A binder for this site on a bacterial N-acetyltransferase faced a mixed chemical problem. Charged and polar side chains, which are costly to strip of water, lay close to aliphatic and aromatic ones, which favor burial, and a single nanobody surface had to accommodate both.

The target sequence was: MSSDEITITNNPEKGRYETTVDGKLALLEYRDAGGQRYYTHTEVPPALEGRGIGSRLACAALDEAQAQQLSIVPLCPFVRSYIDRHPEYKPLVKF

The starting nanobody was: QVQLVESGGGLVRPGGSLRLSCAASGSISEFTLLGWYRQAPGKQRELVARILDDGMTYYADSVKGRFTISRDNAKNAVYLQMNSLKPEDTAVYYCNALEYRGTLITYWGQGTQVTVSS

Co-folded model of the target and the binder:
Amino acid sequence: MSSDEITITNNPEKGRYETTVDGKLALLEYRDAGGQRYYTHTEVPPALEGRGIGSRLACAALDEAQAQQLSIVPLCPFVRSYIDRHPEYKPLVKF
Amino acid sequence: QVQLVESGGGLVRPGGSLRLSCAASGSISEFTLLGWYRQAPGKQRELVARILDDGMTYYADSVKGRFTISRDNAKNAVYLQMNSLKPEDTAVYYCNALEYRGTLITYWGQGTQVTVSS
Repeated sequence: MSSDEITITNNPEKGRYETTVDGKLALLEYRDAGGQRYYTHTEVPPALEGRGIGSRLACAALDEAQAQQLSIVPLCPFVRSYIDRHPEYKPLVKF
Repeated sequence: QVQLVESGGGLVRPGGSLRLSCAASGSISEFTLLGWYRQAPGKQRELVARILDDGMTYYADSVKGRFTISRDNAKNAVYLQMNSLKPEDTAVYYCNALEYRGTLITYWGQGTQVTVSS
């Protein structure tokens, strides 16, 4: 294909959602504890900024949490912002 | 190491109010999440309320509308305003702090007794 296809995968061994674009890794880390999933860190390399990759990571993570009805804790400010803009995920934020 | 010290517990009649305070000491500037848990006799410890560093809050259904959590980041303190207290709120209340440094690290206070009784 002449255009890049972005595939988000969950890497449970490393506790992160990830994608590699142009040889550069972007990620959203999580840790599971006490029956809850904590979203702890989001990292998009500067060279990949402005392409919506961080939002794609958050969307994939939160869609999976919704499908599995996980209880989530958004420690990461990026994920908090994303939930503010996409309130359909707010019911998952349960302590 | 972080130390959490609760205060404000006591005996109160049904319908009354109490304000719990939790002061944190040590190297505390990194707490993203603070909260209150409680444990009644013969029951498991349960979450009451939590608050993130930007002020986002979460409440157990049993306390919504009656309890309010707040934090003062300058003082590294968290508070629980408890209104319309019921006998079912009788428990030891524990302050809790959580930080992330590659792993999740949890700190607990010693607890403060709240008794709601006629």

All structures and outcomes here were predicted by computation, not measured. Residues are numbered sequentially along each chain, without an antibody numbering scheme.

At the start, the binder's CDR2 met target Q36, Y38, R80, V93 and the terminal F95. CDR1 touched target L75, while CDR3 lay across target E29, R31, Y38 and T40. This design served as the current lead until a candidate improved on it.

The first candidate, L33W with D54S, was computed to be strongly unfavorable. Binder L33 had rested against target L75, and D54 had formed a salt bridge with target R80. No reliable pose emerged, so crowding by tryptophan and loss of the charge pair were only possible explanations.

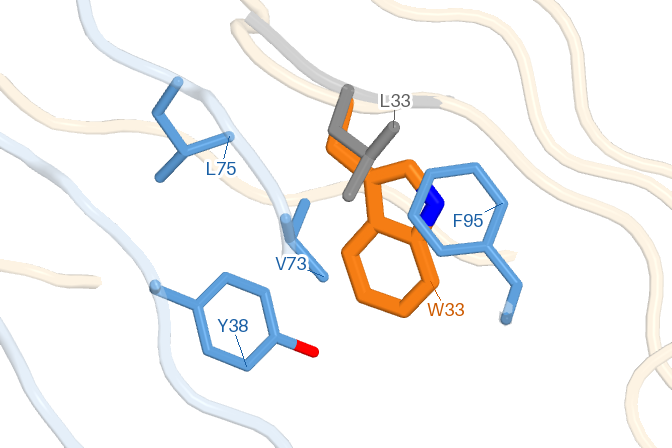
L33W is overlaid on the earlier pose, with the old side chain gray, the new one orange and target Y38, V73, L75 and F95 blue. These views use one predicted model apiece and draw its polar contacts as dashes; the text follows the consensus of the predictions, so the two can differ.

E30I with Y58S was computed to be favorable, and both changes entered the current lead. Binder position 30 made no lasting contact either way. In CDR2, Y58 had leaned on target V93 and F95; the smaller serine still touched F95 and hydrogen-bonded to its backbone. That bond may have helped, though neither change was tested alone.

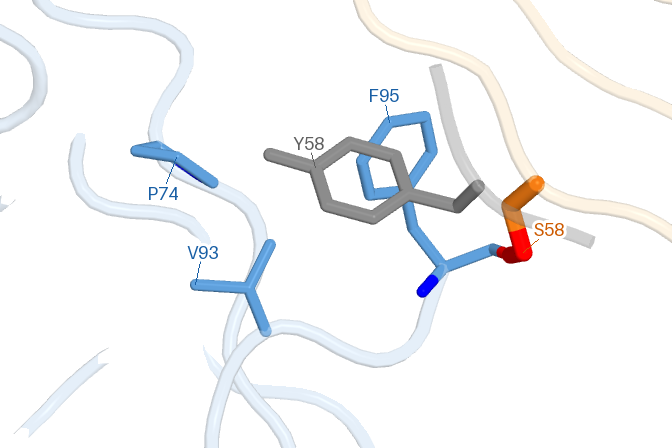
Y58S is shown beside target P74, V93 and F95.

Pairing R50Y with T57A gave a strongly unfavorable computed result. In CDR2, R50 had hydrogen-bonded to target Q36 and Y38 and touched F95, whereas tyrosine lay against target V73 and F95. Alanine lost threonine's faint contact with that phenylalanine, and other binder contacts around it shifted. These exchanges did not clearly explain so large a setback.

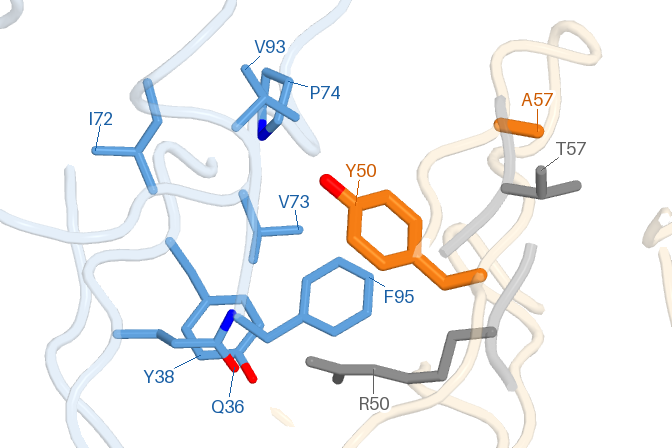
R50Y and T57A appear with target Q36, Y38, V73 and F95.

The combination I51F, D53N and Y100W was computed to be highly unfavorable. Binder I51 had only grazed target F95, but D53 had paired with target R80, and Y100 in CDR3 had hydrogen-bonded to target E29 and R31. The candidate could not be placed with confidence; removing both a charge and a hydroxyl plausibly contributed.

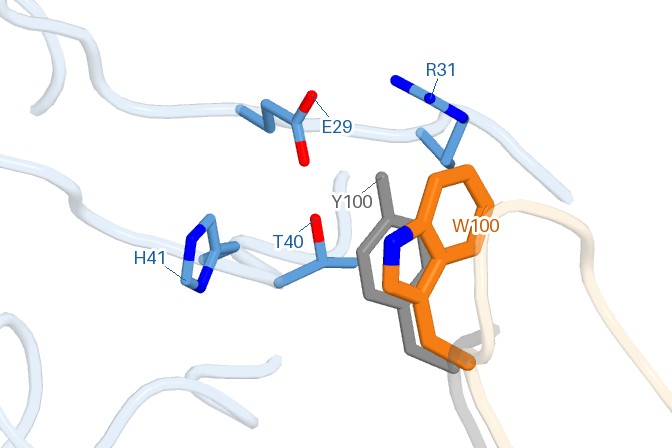
Y100W is superimposed on the earlier pose near target E29, R31, T40 and H41.

R50Y, D53Q and G102S together were also computed to be very unfavorable. The original residues had bonded to three areas: R50 to target Q36 and Y38, D53 to target R80, and the G102 backbone to target R31. Glycine permits loop shapes that serine may resist, but without a dependable pose the cause stayed open.

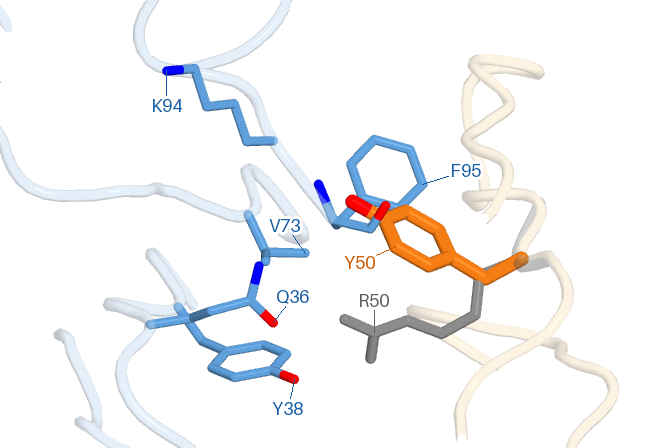
R50Y is laid over the earlier pose beside target Q36, Y38, V73 and F95.

For L33K with T57Y, the computed effect was strongly unfavorable. Binder L33 had contacted target L75 and F95, while T57 had just brushed the latter. No convincing pose was found. Lysine may have been a poor match for these nonpolar neighbors, because burying an unpaired charge is expensive.

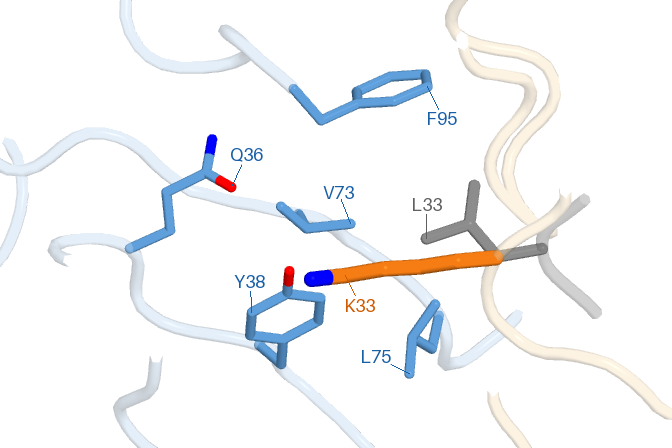
L33K is overlaid on the earlier pose among target Y38, V73, L75 and F95.

A candidate carrying T32D, T57A and T106N was computed to be favorable and became the current lead. In CDR1, aspartate touched target L75 as threonine had. Binder position 57 still skimmed target F95, and position 106 in CDR3 still had no stable partner. The contacts therefore did not explain the gain.

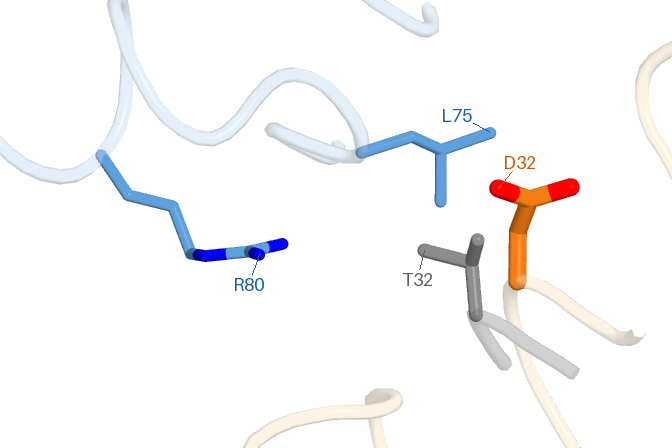
T32D is shown with target L75 and R80.

Combining R50F, D54K and the reversion A57T was computed to be sharply unfavorable. Phenylalanine lay against target V93 and F95, without arginine's hydrogen bonds, and the restored threonine grazed target K90. Binder K54 still touched target R80, but a salt bridge had become a meeting of like charges, a likely part of the penalty.

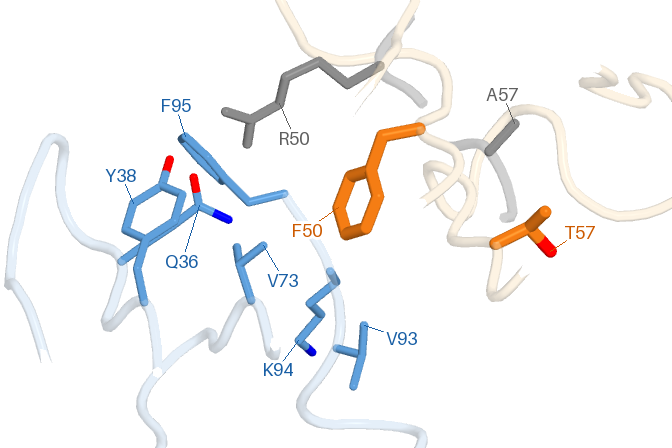
R50F and A57T appear near target Q36, Y38, V93 and F95.

D54Y, A57T and E99I came out as unfavorable in the computation. Binder Y54 kept contact with target R80 but lost the salt bridge. Position 57 remained marginal, and position 99 in CDR3 had no persistent contact before or after. The pattern suggested that touching this arginine was no substitute for balancing its charge.

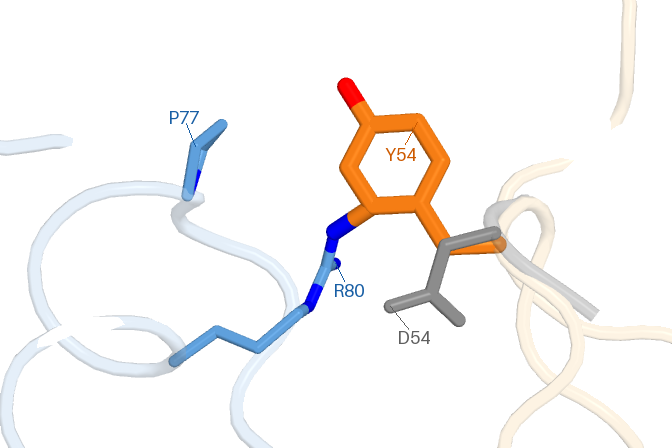
D54Y is shown beside target P77 and R80.

The set D53E, D54N and L104Y was computed to be strongly unfavorable. Both binder aspartates had paired with target R80, and L104 in CDR3 had nestled against target R31 and Y38. Lengthening one acid, neutralizing the other or enlarging the leucine could each have disturbed the fit, and no trustworthy pose was available to distinguish them.

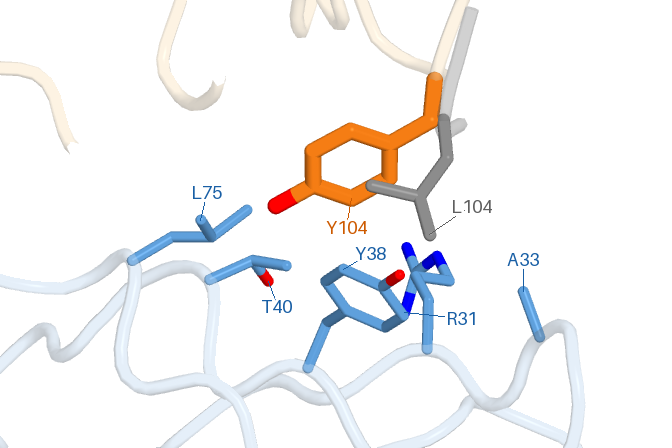
L104Y is superimposed on the earlier pose near target R31, A33, Y38 and T40.

With R50P, D54T and Y100D, the computed outcome was heavily unfavorable. The changes removed side chains that had bonded to target Q36, Y38, R80, E29 and R31, and the new pose was uncertain. Proline may have distorted the binder's backbone, while the short D100 may have been repelled by target E29.

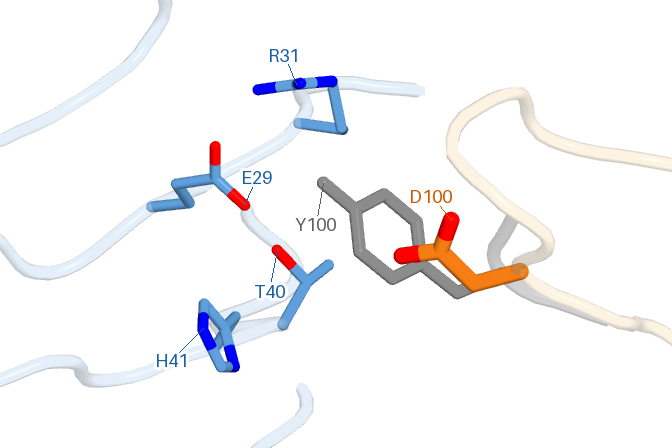
Y100D is laid over the earlier pose beside target E29, R31, T40 and H41.

R50Y with E99I and T103E was computed to be favorable, and all three joined the current lead. Tyrosine again exchanged arginine's hydrogen bonds for contact with target V73, while keeping F95. Binder L47 gained contact with target F95 as L33, L52 and M56 lost it, and the latter two reached target P74. Binder I99 had no steady partner, and position 103 still only brushed target R31.

R50Y had made similar contacts in an unfavorable candidate, so the surrounding sequence seemed to matter in a way the contacts did not reveal.

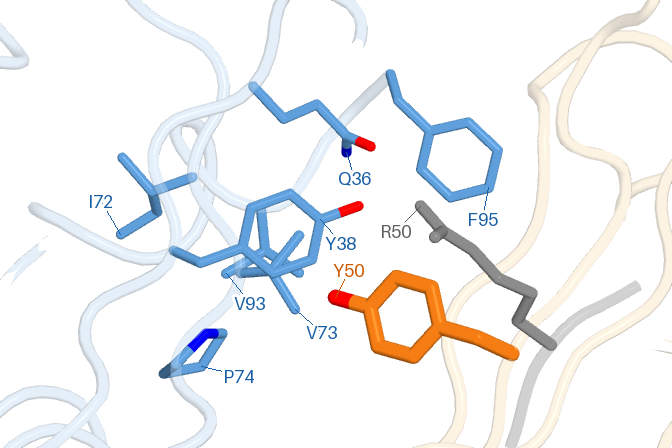
R50Y appears among target Q36, Y38, V73, P74 and F95.

L33Y with L52K was computed to be very unfavorable. The nanobody adopted a different pose, in which Y33 still met target L75 but K52 had no stable contact. Leucine at that CDR2 position had lain against target P74 and R80, where a positive charge was probably unwelcome.

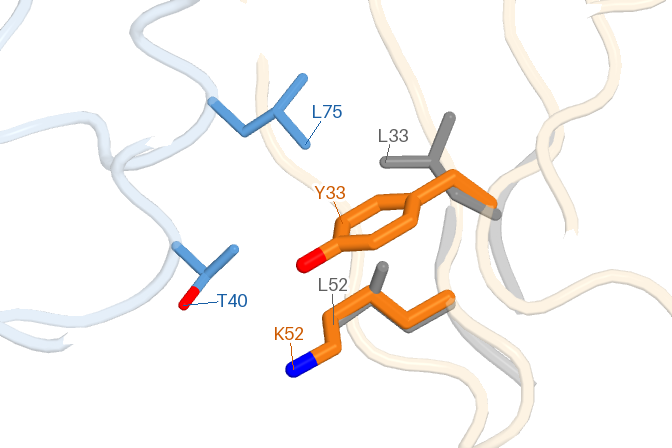
L33Y and L52K are shown near target T40 and L75, with the old binder laid onto the new pose.

The computed effect of L52Y with S58A was strongly unfavorable. Binder Y52 added target L75 to leucine's partners, and A58 retained contact with target F95. Elsewhere, binder Y50 gained a hydrogen bond to the target K94 backbone but left V73, and binder D54 and M56 lost packing against target R80 and P74, respectively. The larger ring may have unsettled its neighbors.

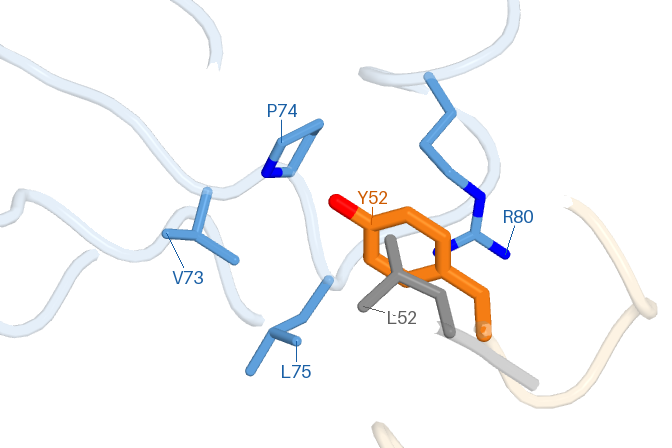
L52Y is shown with target V73, P74, L75 and R80.

Y50K and L98I together were computed to be highly unfavorable. Lysine hydrogen-bonded to target Q36 and touched F95 but gave up V73, while binder M56 lost target P74 and V93, and binder A60 lost target F95. In CDR3, isoleucine met target Y38 as leucine had. The lost nonpolar contacts may have outweighed the new bond.

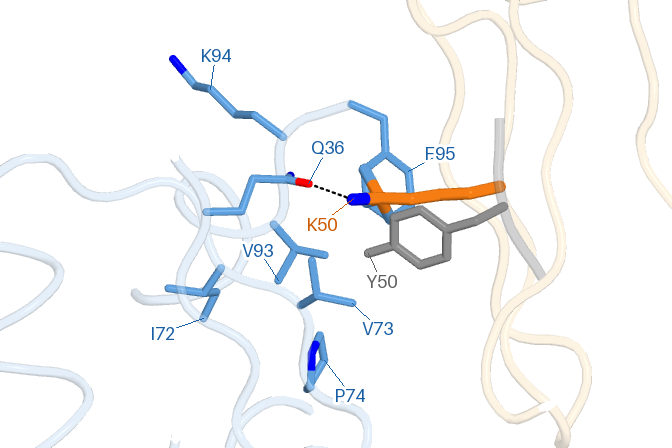
Y50K appears beside target Q36, V73, V93 and F95.

L52I with S58T was computed to be strongly unfavorable. Isoleucine kept target P74 and R80 and added L75, threonine stayed against target F95, and binder M56 lost target V93. Both new side chains branch close to the backbone and might have strained it, but the contacts hardly accounted for the size of the effect.

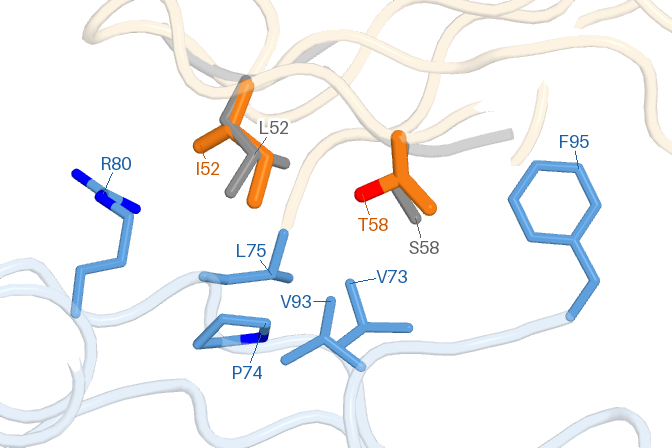
L52I and S58T are shown with target P74, L75, R80, V93 and F95.

The best design overall carried E30I, T32D, R50Y, T57A, Y58S, E99I, T103E and T106N. It was computed to be far more favorable than the start, with a confidently predicted interface.

Its sequence was: QVQLVESGGGLVRPGGSLRLSCAASGSISIFDLLGWYRQAPGKQRELVAYILDDGMASYADSVKGRFTISRDNAKNAVYLQMNSLKPEDTAVYYCNALIYRGELINYWGQGTQVTVSS

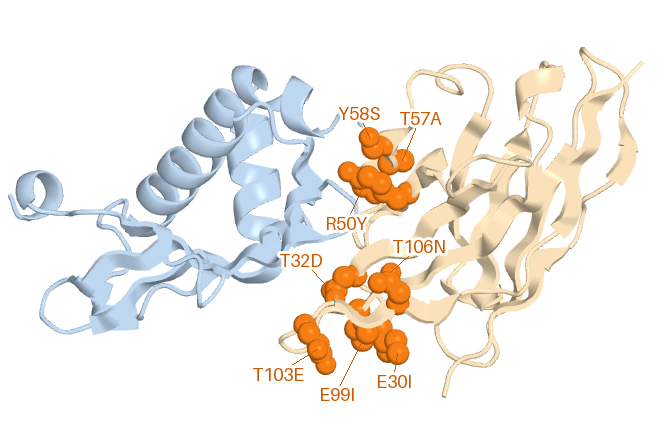
The whole final complex is shown with the target pale blue, the binder pale orange and the side chains that differ from the start as orange spheres.

For this target, the predictions favored aspartates at binder positions 53 and 54 facing target R80, with leucines at 33 and 52 against target L75 and P74. Around target F95 they favored binder L47, Y50, A60 and a small serine at 58, although the tyrosine succeeded in only one combination. Binder M56 covered target P74, R80 and V93. In CDR3, the favored designs kept Y100 bonded to target E29 and R31, the G102 backbone bonded to target R31, and leucines 98 and 104 over target Y38.

The predictions disfavored candidates that altered either aspartate, put lysine or an aromatic ring at 33 or 52, or replaced those CDR3 contacts. Because changes always came in groups, these preferences remained inferences about each position. Every predicted gain left the salt bridges to target R80 and the CDR3 hydrogen bonds in place.